# Designing a nanobody against an Acinetobacter CDI immunity protein

The target was a CDI immunity protein domain-containing protein from Acinetobacter.

Target sequence: MMQYMIEWLRNNRNDILQKYPEADPELSFFMDYFVTCTGGYTFIDILKNAIRSEGYSLQETSTYLLMNSVVDEGHVVDSAEFYFYDELDGKVPFEVFASVLELIALAYAEYNPEDNGQIIDLIPRLKRVFGI

Starting nanobody, numbered sequentially along the chain: QVQLVESGGGSVQAGGSLRLSCAASGVTNPIFHEGWFRQAPGKQREFVAAIKLFRDKTYYADSVKGRFTITRDNAKNTMYLQMDSLKPEDTAVYYCNANGFDDNEEPQRYWGQGTQVTVSS

Co-folded model of the target and the binder:
Amino acid sequence: MMQYMIEWLRNNRNDILQKYPEADPELSFFMDYFVTCTGGYTFIDILKNAIRSEGYSLQETSTYLLMNSVVDEGHVVDSAEFYFYDELDGKVPFEVFASVLELIALAYAEYNPEDNGQIIDLIPRLKRVFGI
Amino acid sequence: QVQLVESGGGSVQAGGSLRLSCAASGVTNPIFHEGWFRQAPGKQREFVAAIKLFRDKTYYADSVKGRFTITRDNAKNTMYLQMDSLKPEDTAVYYCNANGFDDNEEPQRYWGQGTQVTVSS
Repeated sequence: MMQYMIEWLRNNRNDILQKYPEADPELSFFMDYFVTCTGGYTFIDILKNAIRSEGYSLQETSTYLLMNSVVDEGHVVDSAEFYFYDELDGKVPFEVFASVLELIALAYAEYNPEDNGQIIDLIPRLKRVFGI
Repeated sequence: QVQLVESGGGSVQAGGSLRLSCAASGVTNPIFHEGWFRQAPGKQREFVAAIKLFRDKTYYADSVKGRFTITRDNAKNTMYLQMDSLKPEDTAVYYCNANGFDDNEEPQRYWGQGTQVTVSS
């Protein structure tokens, strides 16, 4: 299943960036997620976190922050902020983040039929939270 | 099965330079990113530098920016770390790392055995 998502990301990267040029850090994060395969959040948990506007951190490599992520005093998260080994990789406007996450989620649901029902139910909630 | 072999470590005076190499062998499926980490005695392993092959982009820890340069020779499957303006606090065992597919097309994280870098005052 992870292999199909890695191939999907590689094959669709250019088309997604044509429409959402800011999304490259997000695509890179999800490549890291599907390549790493170590424990932590399921993809369903990632969607639930995004609905709460909370980010996610891959162990030892990649992190993103959303509006409700816990950050240092005075740090305002007004775009999705992506980090690779503590270095800012880029910022993605929240509506672009959510639009691209929807594309990834629909692809994931296609390749993981046992999760399809949950993902389809979560997508309208994601879109409502981010105004898309 | 991917194997990583570091070389180029050694002893140098402060202000000097070293170049580390990390040769990857047994690569049958793609590698997506590679990097260097270091561990000094009594300290936790820390990130030094990385290259994402998916984006062709390099990343550096703040402590080494402007002094260290990561590069890759794709034909040789070999990654390099050029370390300039070395300081005693750069003394550590340096490990290379790669993330990619194994022979069964499963995602894996690979580590080398480490190479010692010692910087004298």

All structures and binding effects described here were computed, and none was measured.

Trial 1. The first changes to the binder were Y59K in CDR2 and P107F in CDR3. Y59 had rested against target F84, E87 and D89, with a hydrogen bond to D89, while P107 lay on target V35 and C37. Predicted binding was reduced, so the starting design remained the parent. No reliable pose emerged, and the effects of the two changes could not be separated.

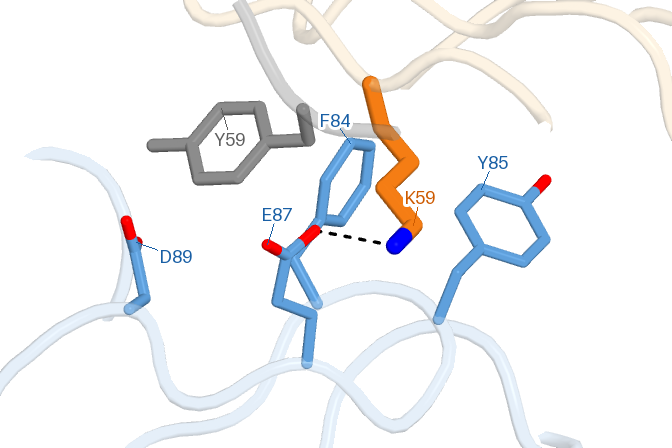
Y59K near target F84, Y85, E87 and D89, with the old side chain gray, the new one orange and target residues blue. Each close-up shows one of several predicted models, with close polar atoms joined by dashes; the description keeps to bonds found in a majority of the models.

Trial 2. P30N in CDR1 was paired with R55K in CDR2. P30 had grazed target R10, and R55 had contacted target S28 and formed salt bridges with D24 and D89. The variant was a poorer predicted binder and was dropped. Although lysine preserved the positive charge, the complex could not be modelled with confidence, leaving the cause unclear.

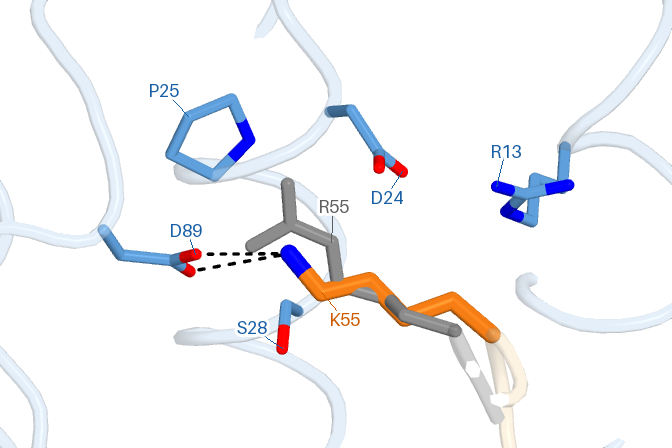
R55K near target D24, S28 and D89.

Trial 3. R55D alone reversed the charge of the binder residue that bridged to target D24 and D89. Predicted binding improved greatly, and this design became the parent. D55 hydrogen-bonded to target S28. Binder K57 gained a salt bridge to target D24 and binder F47 reached target E87, while binder K52 lost its bridge to target D89. A short polar side chain may have fitted better than a long one in a loop already carrying two lysines.

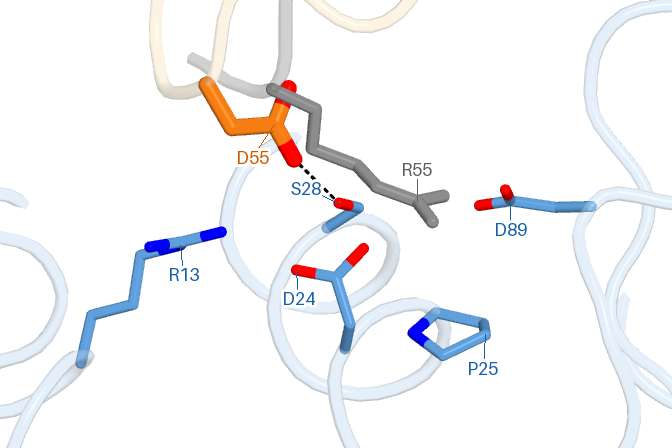
R55D near target D24, S28 and D89.

Trial 4. E34M in CDR1 came with F101L in CDR3. E34 had no lasting contact with the target, and F101 only brushed target V35. Predicted binding was unchanged, and the parent was kept. M34 likewise made no stable contact, and L101 lightly touched target V35 and T36. Both positions seemed peripheral in this pose.

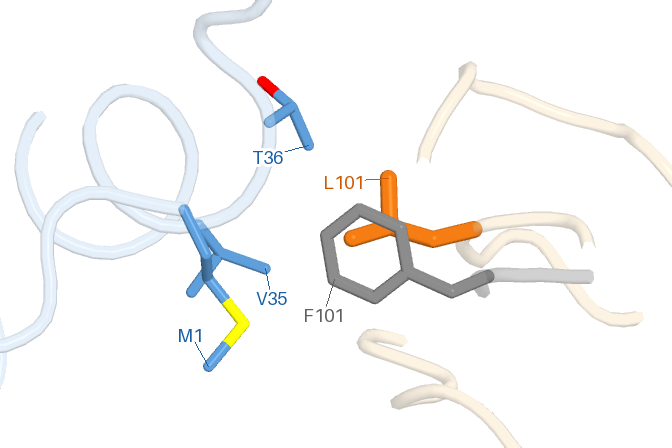
F101L near target M1, V35 and T36, with the old binder laid onto the new pose.

Trial 5. D55N removed the charge from the binder residue hydrogen-bonded to target S28. Predicted binding stayed about level, so D55 was retained. N55 bonded to target D24 instead, and binder K57 traded its D24 salt bridge for a hydrogen bond to the backbone of target D89. This suggested that the gain in trial 3 owed more to a short polar side chain than to negative charge.

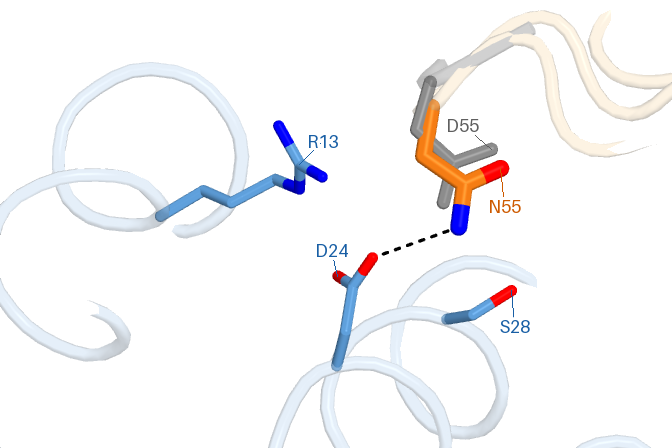
D55N near target R13, D24 and S28.

Trial 6. K52P replaced a CDR2 lysine that formed a salt bridge with target D32 and leaned on target F84. The result was a much poorer predicted binder and was discarded. It had no dependable pose. Proline offers neither the charge nor the reach of lysine, and it may also have distorted the loop.

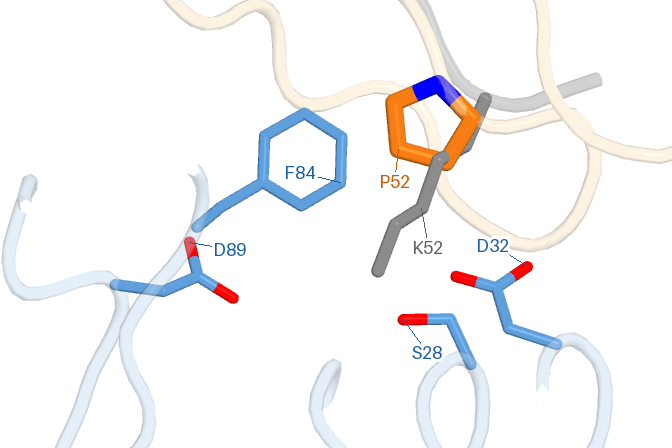
K52P near target S28, D32, F84 and D89.

Trial 7. F32Y added a hydroxyl to the CDR1 ring that sat on target V35. This gave a better predicted binder, which became the parent. Y32 covered target T36 as well as V35, and binder P30 and F101 both gained contact with target M1. Tyrosine probably preserved the nonpolar contact while extending it toward a more polar neighbor.

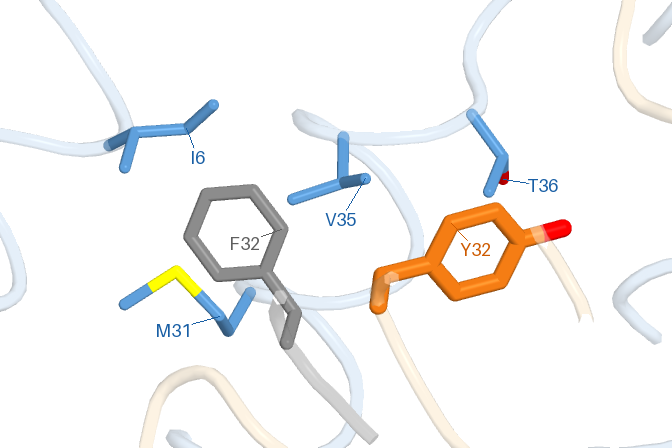
F32Y near target I6, M31, V35 and T36.

Trial 8. R109N shortened a CDR3 residue that skimmed target E60, T61 and Y85. Predicted binding was reduced, and R109 stayed. N109 made no persistent contact, binder P30 and F101 lost target M1, and binder D55 came close to the like-charged target D24. Arginine's length and its charge near target E60 may have helped to hold the pose.

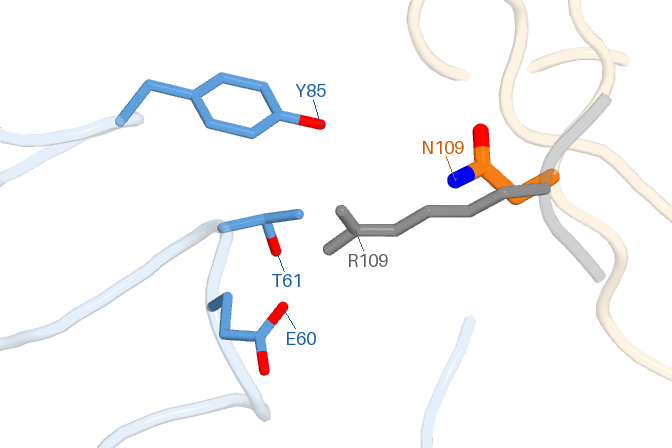
R109N near target E60, T61 and Y85.

Trial 9. P30E and R109D introduced acids into the binder where P30 had rested on target M1 and R109 had skimmed target E60, T61 and Y85. The pair made a poorer predicted binder and was not kept. E30 formed a salt bridge with target R10, but D109 found no steady partner, the pose shifted, and binder Y32 lost target T36. Losing R109 was a plausible cause, given trial 8, though P30E was never tested alone.

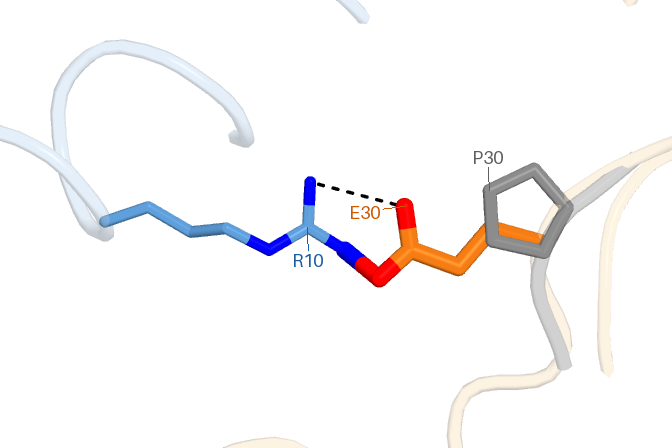
P30E near target R10, with the old binder laid onto the new pose.

Trial 10. F54D replaced the CDR2 ring nestled among target I6, R10, M31 and V35. Predicted binding was sharply reduced, so the parent stood. The pose moved, and D54 touched only target S28 and M31. A small charged group was probably a poor substitute for a ring on this largely nonpolar patch.

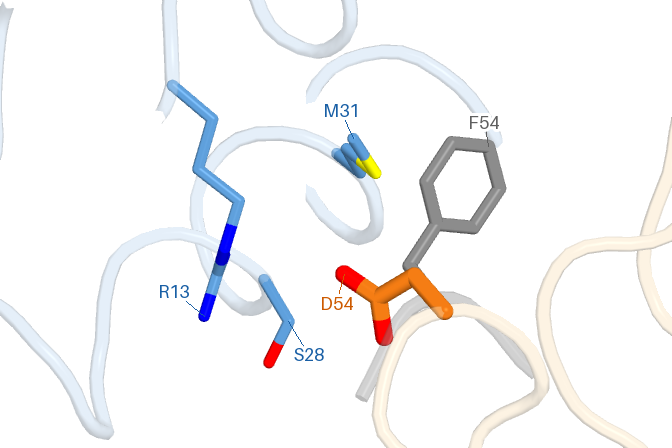
F54D near target R13, S28 and M31, with the old binder laid onto the new pose.

Trial 11. A50P and K57S both altered CDR2, where A50 lay against target F84 and K57 formed salt bridges with target D24 and D89. The variant was a far poorer predicted binder and was set aside. Its placement on the target was uncertain. Serine could not replace the salt bridges and proline may have strained the backbone, so either could have been responsible.

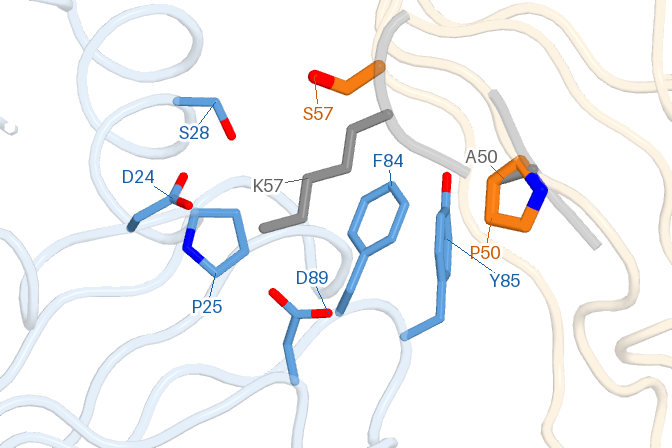
K57S and A50P near target D24, F84, Y85 and D89.

Trial 12. Y59I was combined with E105G in CDR3. Y59 had contacted target F84 and hydrogen-bonded to D89, whereas E105 no longer had a stable target contact. Predicted binding was greatly improved, and both changes passed into the new parent. I59 kept only the F84 contact, G105 made no lasting one, and binder R109 gained a hydrogen bond to the backbone of target Q59. Glycine may have let CDR3 settle while removing an acid near an acidic target, but neither change could be credited alone.

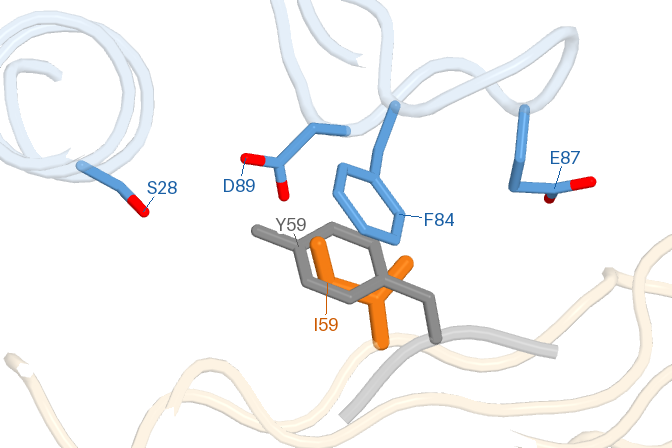
Y59I near target F84, E87 and D89.

Trial 13. N97W and P107S were made in CDR3. N97 had just reached target Y85, and P107 now lay against target T38 and Q59. Predicted binding was much reduced, and neither change was kept. W97 contacted target F84 and Y85, but binder N99 lost its hydrogen bond to Y85, and S107 only grazed target T36 and Q59. The bulky tryptophan may have crowded its neighbors, or serine may have loosened the loop.

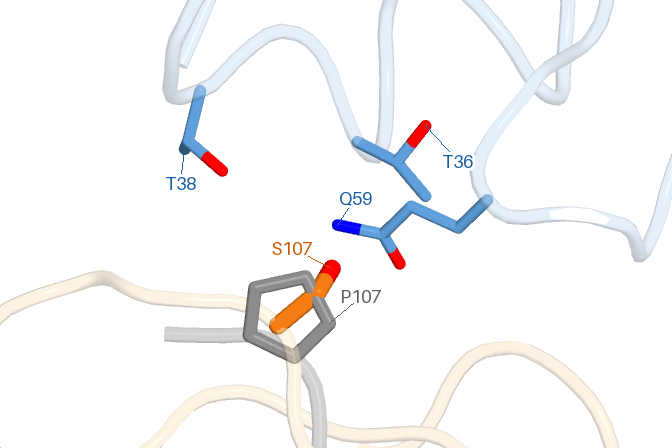
P107S near target T36, T38 and Q59.

Trial 14. N99V and P107G replaced the binder's hydrogen-bond partner for target Y85 and the proline resting on target T38 and Q59. This was a much poorer predicted binder, leaving the parent in place. V99 barely reached Y85, G107 lost steady contact, and binder R109 switched from the target Q59 backbone to Y85. Trials 13 and 14 each lost both the proline and the N99 hydrogen bond, so either or both may have mattered.

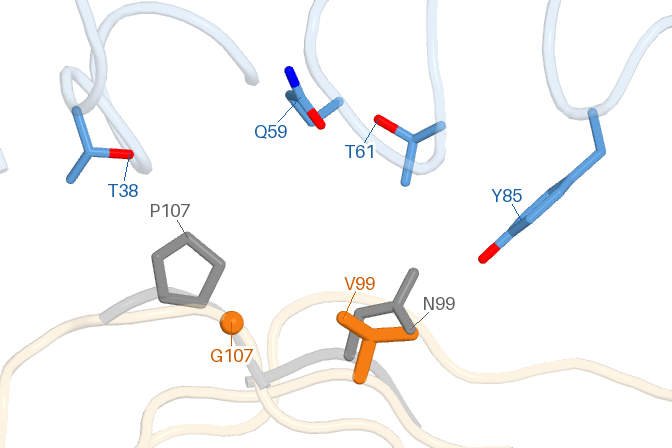
P107G and N99V near target T38, Q59, T61 and Y85.

Trial 15. I59L moved the branch point of the binder side chain touching target F84. Predicted binding was essentially unchanged, and I59 was retained. L59 kept the F84 contact and added target D89. Either aliphatic shape appeared adequate beside the target's ring.

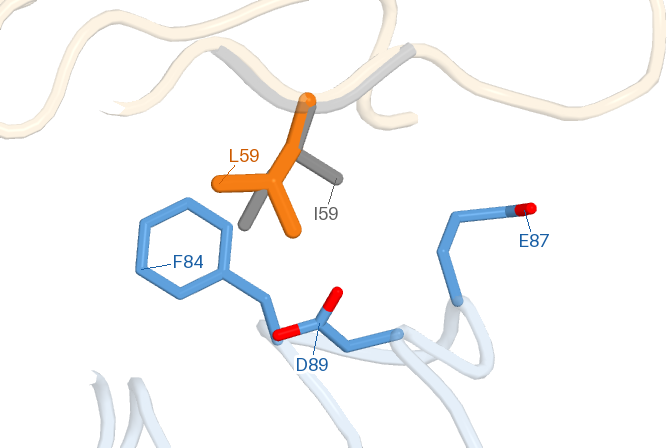
I59L near target F84, E87 and D89.

Trial 16. F54G removed the binder ring that now contacted target M1, I6, M31 and V35, at a position whose backbone hydrogen-bonded to target R10. Predicted binding fell steeply, and the change was rejected. No credible pose was found. Together with F54D, this pointed to the ring as a hydrophobic anchor.

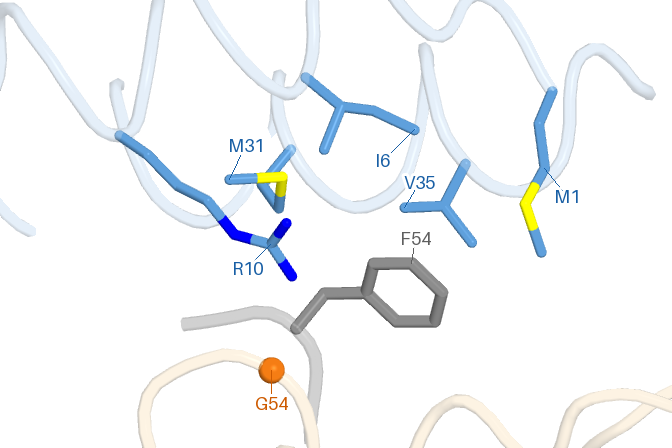
F54G near target M1, I6, R10, M31 and V35, with the variant laid onto the earlier design's pose.

Trial 17. I59Y restored the original tyrosine where binder I59 touched target F84, and F101E replaced a binder ring that now lay across target M1, V35 and T36. The variant was a far poorer predicted binder and was dropped. Y59 regained its hydrogen bond to target D89, but E101 kept only target M1, and binder Y32 and H33 lost contacts with target T36 and D32, respectively. A charge probably suited this mostly nonpolar patch badly, although the return of tyrosine may also have contributed.

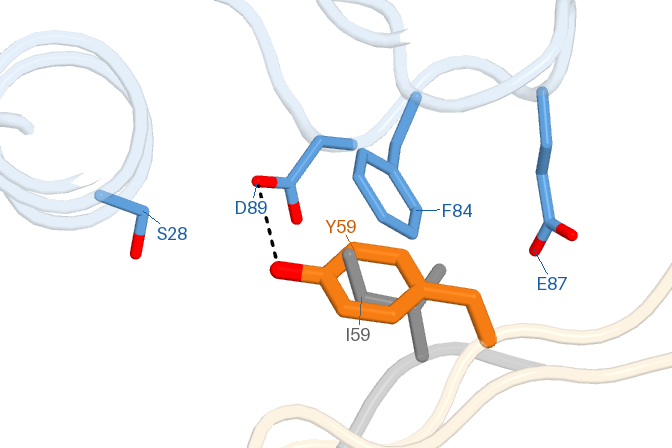
I59Y near target F84, E87 and D89.

The best design was the parent from trial 12, carrying F32Y, R55D, Y59I and E105G. It was a far better predicted binder than the start, with a confidently modelled interface.

Final nanobody: QVQLVESGGGSVQAGGSLRLSCAASGVTNPIYHEGWFRQAPGKQREFVAAIKLFDDKTIYADSVKGRFTITRDNAKNTMYLQMDSLKPEDTAVYYCNANGFDDNGEPQRYWGQGTQVTVSS

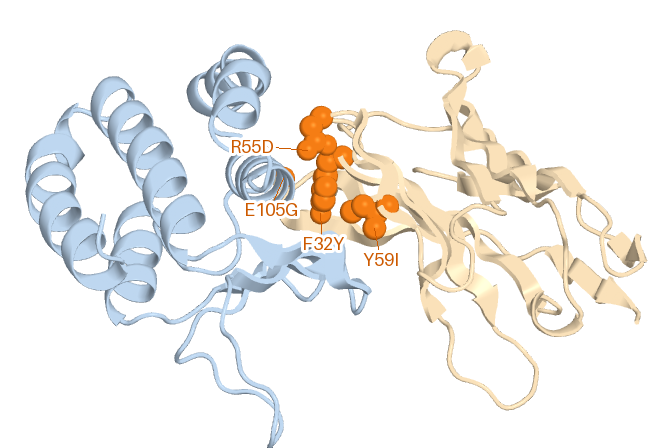
The final complex, with the target pale blue, the binder pale orange and side chains that differ from the start as orange spheres.

For this target, the predictions favored nonpolar cover over target M1, I6, M31, V35 and T36. Binder F54 was the clearest anchor, Y32 did better than phenylalanine, and F101 completed the patch. Target F84 and Y85 formed a second surface, met by binder H33, F37, F47, A50, an aliphatic I59 or L59, and a hydrogen bond from N99.

The favored designs also placed binder K52 against target D32 and binder K57 against target D24 and D89, with a short polar D55 or N55 between them. In CDR3 they retained P107 and R109 near target Q59, along with G105, which was never tested alone.

The predictions argued against glycine or aspartate at binder position 54, proline at 52, the original arginine at 55, and short replacements for R109. More tentatively, since these came from paired changes, they disfavored an acid at 101, tryptophan at 97, proline at 50, and the loss of K57, N99 or P107.